# Editing a minibinder against RidA

The target is the enamine deaminase RidA from Hyphomicrobiales.

Target sequence: MMPVDYLKPKGMHQNPAFTQALVVPAGSRLVMIGGQNSVDSDGKLVDGDLGVQTTQALANLKLCLDAAGADIDDLVKVTIYIDGDLDIMPGFQSWVKFAGQPTNPPIVTVLKVLALGRPGVLVEIEATAVLPS

Starting binder: SDEEFQMLSPESKELVRQAQKEFAKGRFEKALDYLEELVEANANSSPEQKRIVKNVINDVFLSTFQ

Predicted complex (target, then binder):
Amino acid sequence: MMPVDYLKPKGMHQNPAFTQALVVPAGSRLVMIGGQNSVDSDGKLVDGDLGVQTTQALANLKLCLDAAGADIDDLVKVTIYIDGDLDIMPGFQSWVKFAGQPTNPPIVTVLKVLALGRPGVLVEIEATAVLPS
Amino acid sequence: SDEEFQMLSPESKELVRQAQKEFAKGRFEKALDYLEELVEANANSSPEQKRIVKNVINDVFLSTFQ
Repeated sequence: MMPVDYLKPKGMHQNPAFTQALVVPAGSRLVMIGGQNSVDSDGKLVDGDLGVQTTQALANLKLCLDAAGADIDDLVKVTIYIDGDLDIMPGFQSWVKFAGQPTNPPIVTVLKVLALGRPGVLVEIEATAVLPS
Repeated sequence: SDEEFQMLSPESKELVRQAQKEFAKGRFEKALDYLEELVEANANSSPEQKRIVKNVINDVFLSTFQ
């Protein structure tokens, strides 16, 4: 079973917070995780600042990983959507607690958007994990 | 922004530089300590200065993922 190949493309800077590109080997299983927000198991928004909402969204992401038999370290790509011009620090603090400082971080994109799909939602996180066959 | 960074006090600029240095090394908790210190150093600043500090901190986070 070949591992995921985390690339360090020539001519690009290295950044410890994310991987620029990676190659998923043939035969791997992709865990495609839809956008997670701060909605709890009862379908209610867990209200609060970006830190509170990011923490809940990441807990929901962990439940998706658990259901697939995957771990946080199996994440290869994360896309984070943040509503408007918020104070980002509490959200980043939640992310660091969740992901740590891995040697091989996932691909990460962070975007500020005008609005998310449900009023009061401040963050949405979609992700992909990779498992061996 | 670059303009907002230049509006910071010398002490605040140094905290930003230290946070960026720690981010570049992958020391995220240490970088966050410097950013928390930056917020504390400006706890009694004007609302405008606090907004500038927030914007610079956000730029640091967004550039960390660029």

All complexes here are modelled, so structures and binding outcomes alike are predictions, not measurements.

## F23Y and K54F

Relative to the starting baseline, this pair is likely detrimental to binding. On binder helix 2, Y23 keeps target F92, adds A17 and hydrogen bonds to N15. On helix 4, F54 lies against target D85, L86 and D87, but loses the lysine's salt bridge to D85 and its hydrogen bond to that backbone. Losing a positive charge beside two aspartates is a plausible cost, though neither edit is isolated.

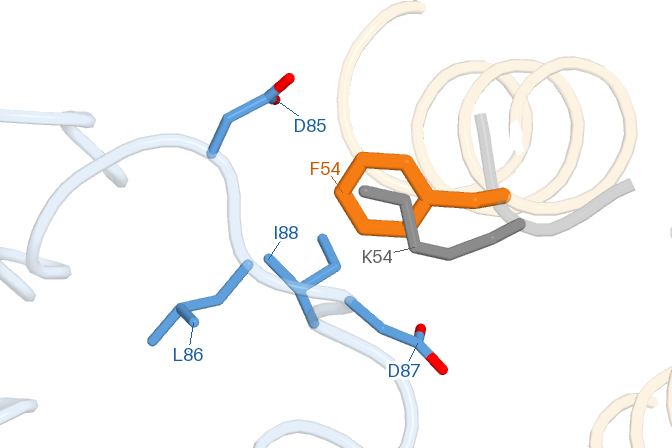
K54F, with the old side chain gray, the new one orange, and target D85, L86, D87 and I88 blue. Each close-up shows one of several predicted models, with close polar atoms joined by dashes; the text counts only contacts that most of the models share.

## T64V

Should T64V be adopted, the target is predicted to be held about equally tightly. This helix 4 position hydrogen bonds to target N15 through its backbone, so valine keeps the bond. V64 gains contact with target F92 while binder F28 loses it, perhaps an even trade. T64 stays.

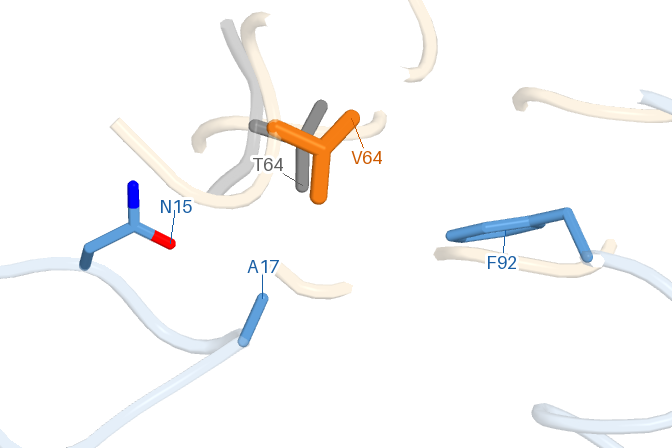
T64V beside target N15, A17 and F92.

## N58D

The N58D mutant is modelled to bind more weakly than the baseline. N58, on helix 4, hydrogen bonds to the backbone of target L86 and I88. Aspartate lacks the amide donor, loses the L86 bond and puts negative charge near target D87. A new salt bridge to target K112 apparently cannot compensate.

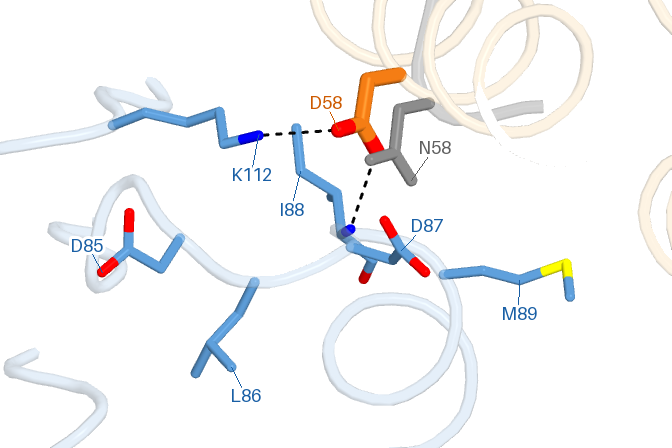
N58D with target D85 through M89, and K112.

## E36F, N55H and T64N

Together these edits are likely to hurt binding. On helix 3, F36 rests on target M89 and Q93 but loses the glutamate's hydrogen bond to Q93. On helix 4, H55 gains a bond to target D85, and N64 still bonds to N15. Binder F28 also loses its backbone bond to target Q101, while binder G26 gains one. These mixed changes single out no culprit.

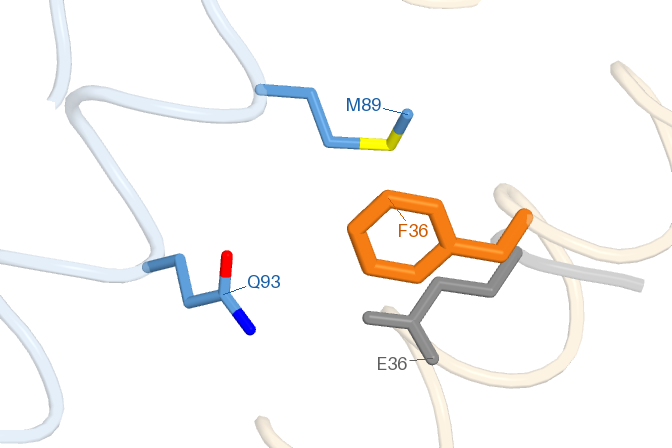
E36F against target M89 and Q93.

## E36R and F65Y

With this pair, the target is expected to be held more tightly. R36 meets target M89 and Q93 much as glutamate does. Y65, near the end of helix 4, keeps the ring's contacts with target A17, F18, F92, V108 and V110, and adds a hydrogen bond to W95. That bond may explain the gain, but R36 could also contribute. Both edits enter the baseline.

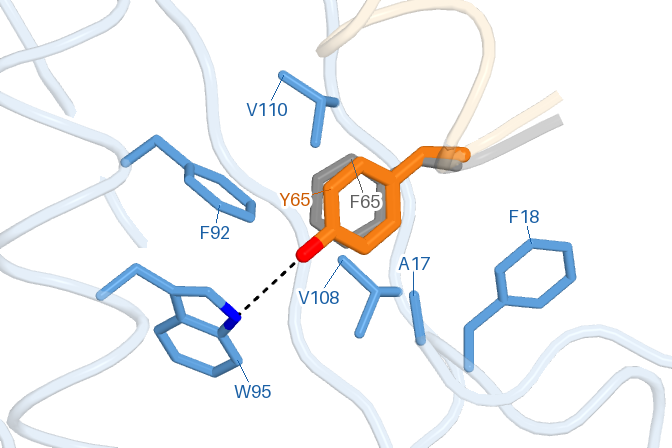
F65Y among target A17, F18, F92, W95, V108 and V110.

## F61L, T64P and Y65F

This mutant is computed to bind about as strongly as the baseline, which stays. L61, on helix 4, still touches target I88, M89 and F92. P64 trades the backbone bond to target N15 for packing against N15 and F18, and F65 has no stable target contact. The contacts don't explain why that loss costs so little.

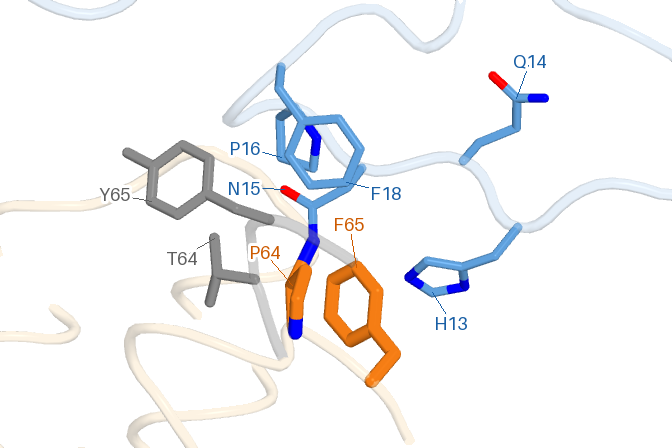
Y65F and T64P near target H13, N15, P16 and F18, with the old binder laid onto the new pose.

## L62T

L62T is likely detrimental to binding relative to the baseline. The helix 4 leucine leans on target I88 and K112, whereas the shorter, more polar threonine only grazes them. Nonpolar reach seems to matter here.

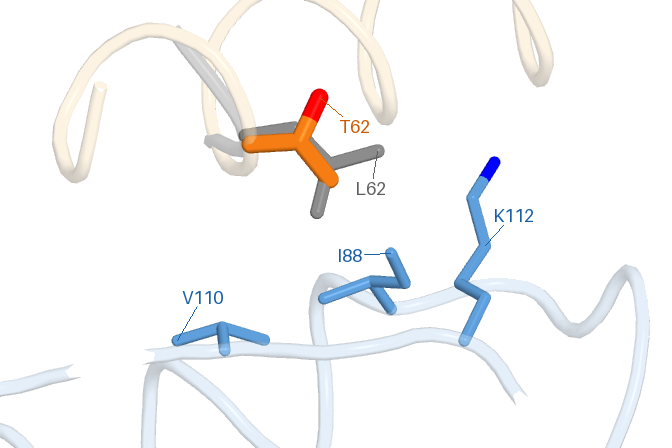
L62T beside target I88, V110 and K112.

## F23S, K25P and E29Q

Should these three be adopted, the predicted hold on the target is far weaker. In the baseline, F23 contacts target F92, K25 brushes P16, and E29 on helix 3 contacts V96. The mutant cannot be placed reliably, so its contacts are unknown. Removing a ring and putting proline into helix 2 are both plausible causes.

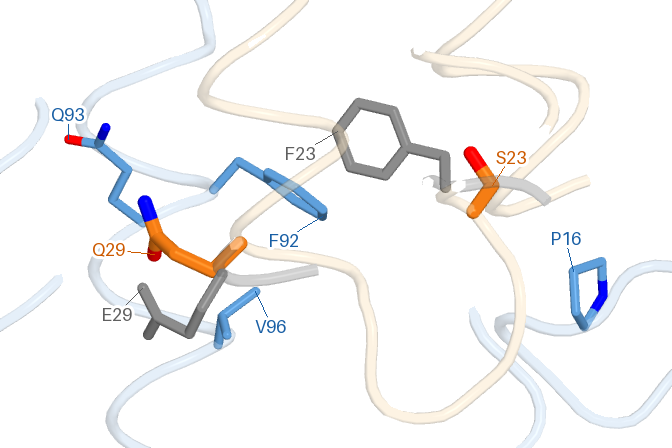
F23S and E29Q with target P16, F92, Q93 and V96.

## K25Q, N58Y and Y65L

This mutant is predicted to bind far more weakly than the baseline. Y58 lies against target I88 and K112 but gives up the asparagine's bonds to the target backbone. L65 reaches only target F18 and V110, and Q25 loses a marginal contact with P16. The losses at 58 and 65 probably both contribute.

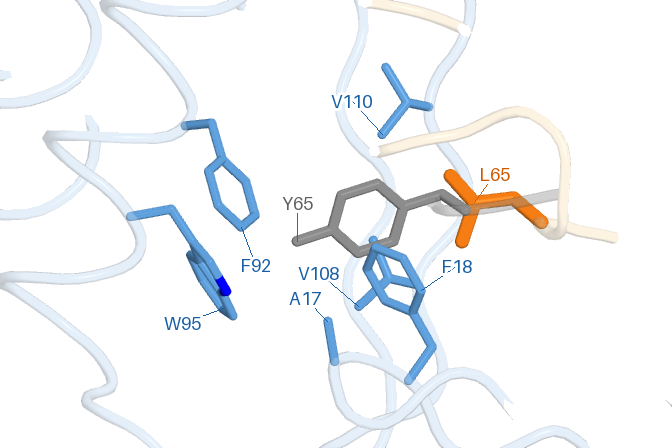
Y65L among target A17, F18, F92, W95, V108 and V110.

## F28R

F28R alone is likely very damaging to binding. On helix 3, F28 nestles against target P16, A17, V96 and Q101, and its backbone bonds to Q101. Arginine yields no trustworthy binding arrangement, suggesting that a flexible, charged side chain suits this largely nonpolar site poorly.

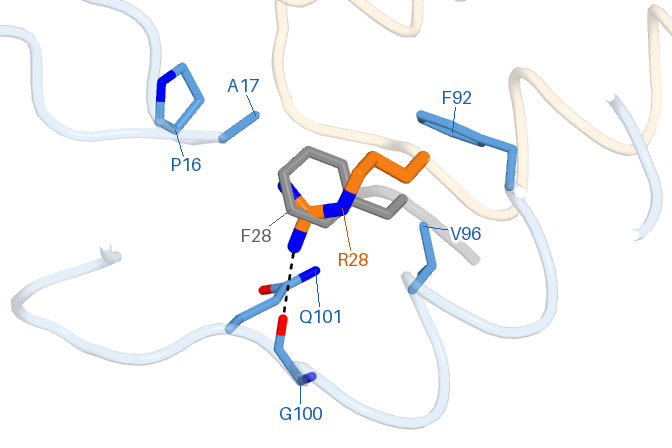
F28R with target P16, A17, F92, V96 and Q101.

## F23K, F28Y and F61L

With these edits, the target is expected to be held more weakly. K23 and L61 keep their predecessors' partners, while Y28 gains target F92 but loses P16 and Q101. Binder Y65 also loses target A17, F18 and F92, so the cost may extend beyond the edited positions.

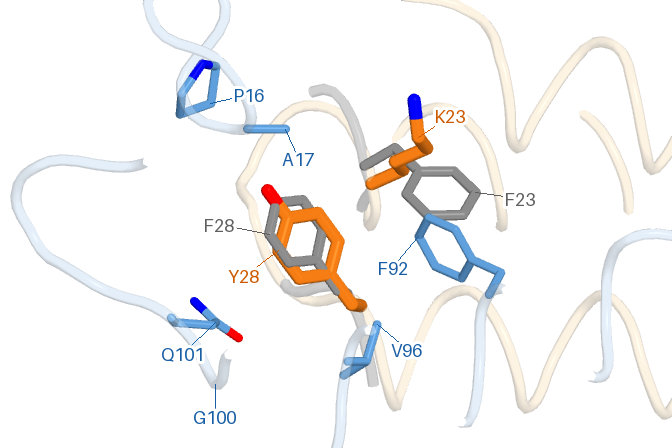
F28Y and F23K near target P16, A17, F92, V96 and Q101.

## F28Y and E29Q

This mutant binds more weakly than the baseline in the prediction. Y28 hydrogen bonds to the backbone of target P16 and A17 but loses the bond to Q101. Q29 lets go of target V96, and binder R36 loses its bond to target Q93. Both mutants carrying Y28 fare worse, though neither isolates it.

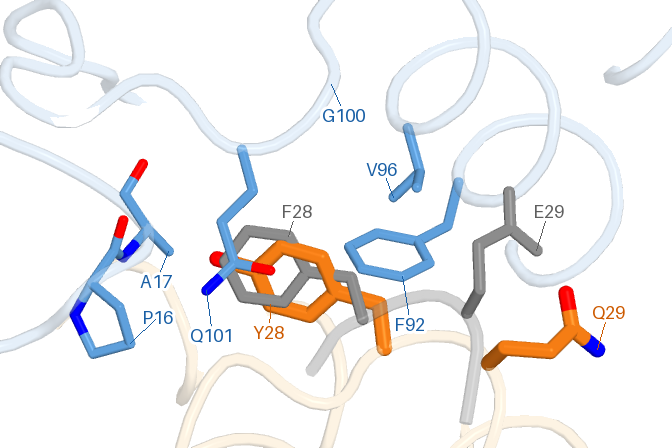
F28Y and E29Q near target P16, A17, V96 and Q101.

## F23Y, R27K and R36M

This trio is likely to be strongly detrimental to binding. Y23 again bonds to target N15, but binder T64 loses its own bond there, and Y65 loses target A17 and F18. M36 keeps target M89 without bonding to Q93. In the loop, K27 only skims target Q101, as arginine does. Disruption around N15 and the missing Q93 bond are both suspects.

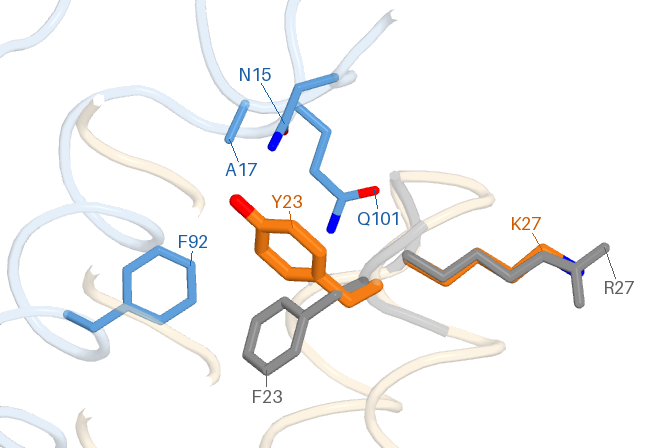
F23Y and R27K with target N15, A17, F92 and Q101.

## K54R

Should K54R be adopted, the target is predicted to be held more tightly. Arginine keeps the salt bridge to target D85 and the contact with D87. Compared with the current baseline's lysine, it adds a bond to the D85 backbone and contact with L86. Its longer reach and extra hydrogen bond donors probably suit this acidic loop. R54 joins the baseline.

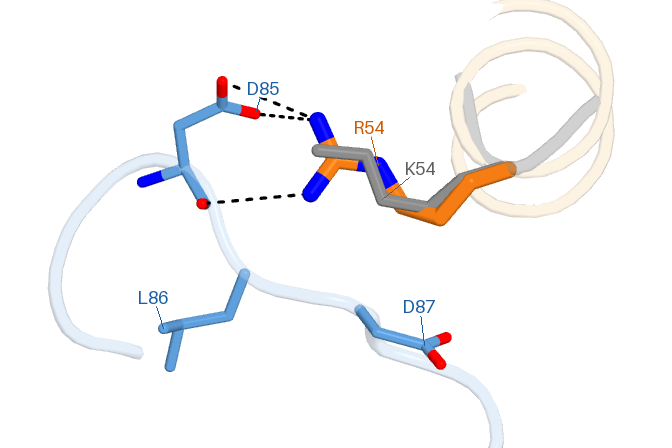
K54R beside target D85, L86 and D87.

## R36E

The R36E mutant is modelled to bind about as strongly as the baseline. Both side chains hydrogen bond to target Q93, so the sign of the charge seems to matter little. The baseline keeps R36.

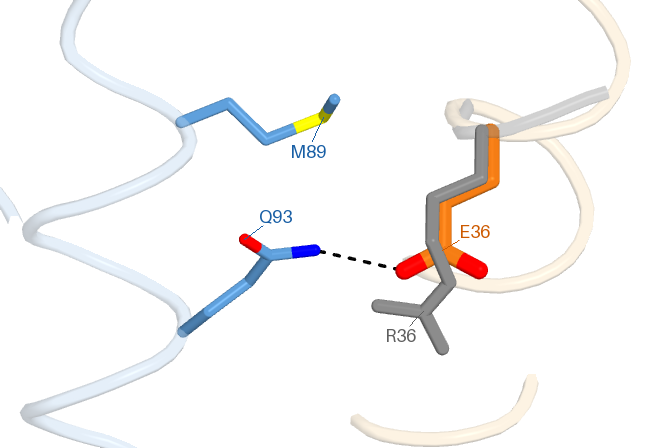
R36E beside target M89 and Q93.

## R36E, F61L and Y65F

This combination is likely beneficial for binding, and all three edits are kept. E36 holds the bond to target Q93 and adds M89, while L61 retains target I88, M89 and F92. F65 keeps target A17, F92, V108 and V110 but loses F18 and the W95 bond. Elsewhere, binder T64 gains target F92, while binder E29 and R54 lose V96 and L86 respectively. The smaller leucine may let the helix settle differently, but the contacts don't clearly explain the gain.

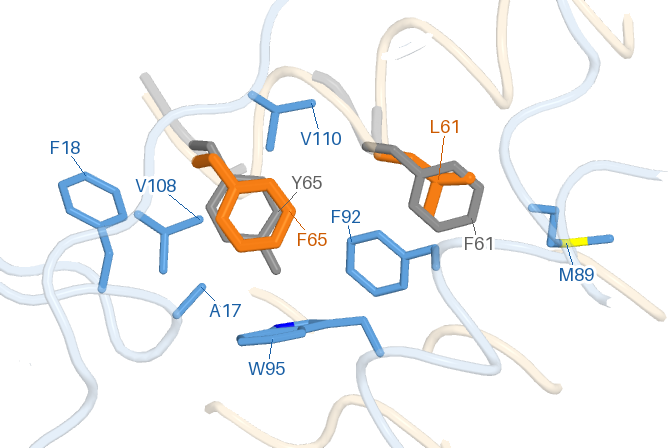
Y65F and F61L among target A17, F18, M89, F92, W95, V108 and V110.

## What the target wants

That last mutant is the best design overall: SDEEFQMLSPESKELVRQAQKEFAKGRFEKALDYLEELVEANANSSPEQKRIVRNVINDVLLSTFQ

Positions 36 and 65 are back to their original residues, leaving only K54R and F61L, yet predicted binding is far better than at the start, and the modelled interface is confident.

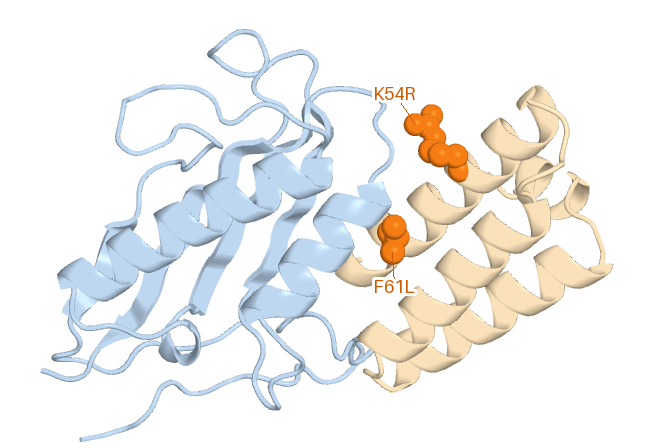
The final complex, target pale blue and binder pale orange, with side chains that differ from the start as orange spheres.

The predictions favor a nonpolar face over target I88, M89, F92 and V96, supplied by binder F23, F28, L32, I57, L61 and L62, plus an aromatic ring at 65 reaching target V108 and V110. Single edits support F28 and L62 most directly, whereas L61 appears only in combinations.

Around that face, they favor arginine at 54 for target D85, asparagine at 58 for the backbone of target L86 and I88, and a side chain at 36 that can hydrogen bond to target Q93, with either charge.

They disfavor arginine at 28, aspartate at 58 and a short polar residue at 62. Less certainly, since those edits come in groups, they also argue against replacing F23, using tyrosine at 28 or putting proline in helix 2.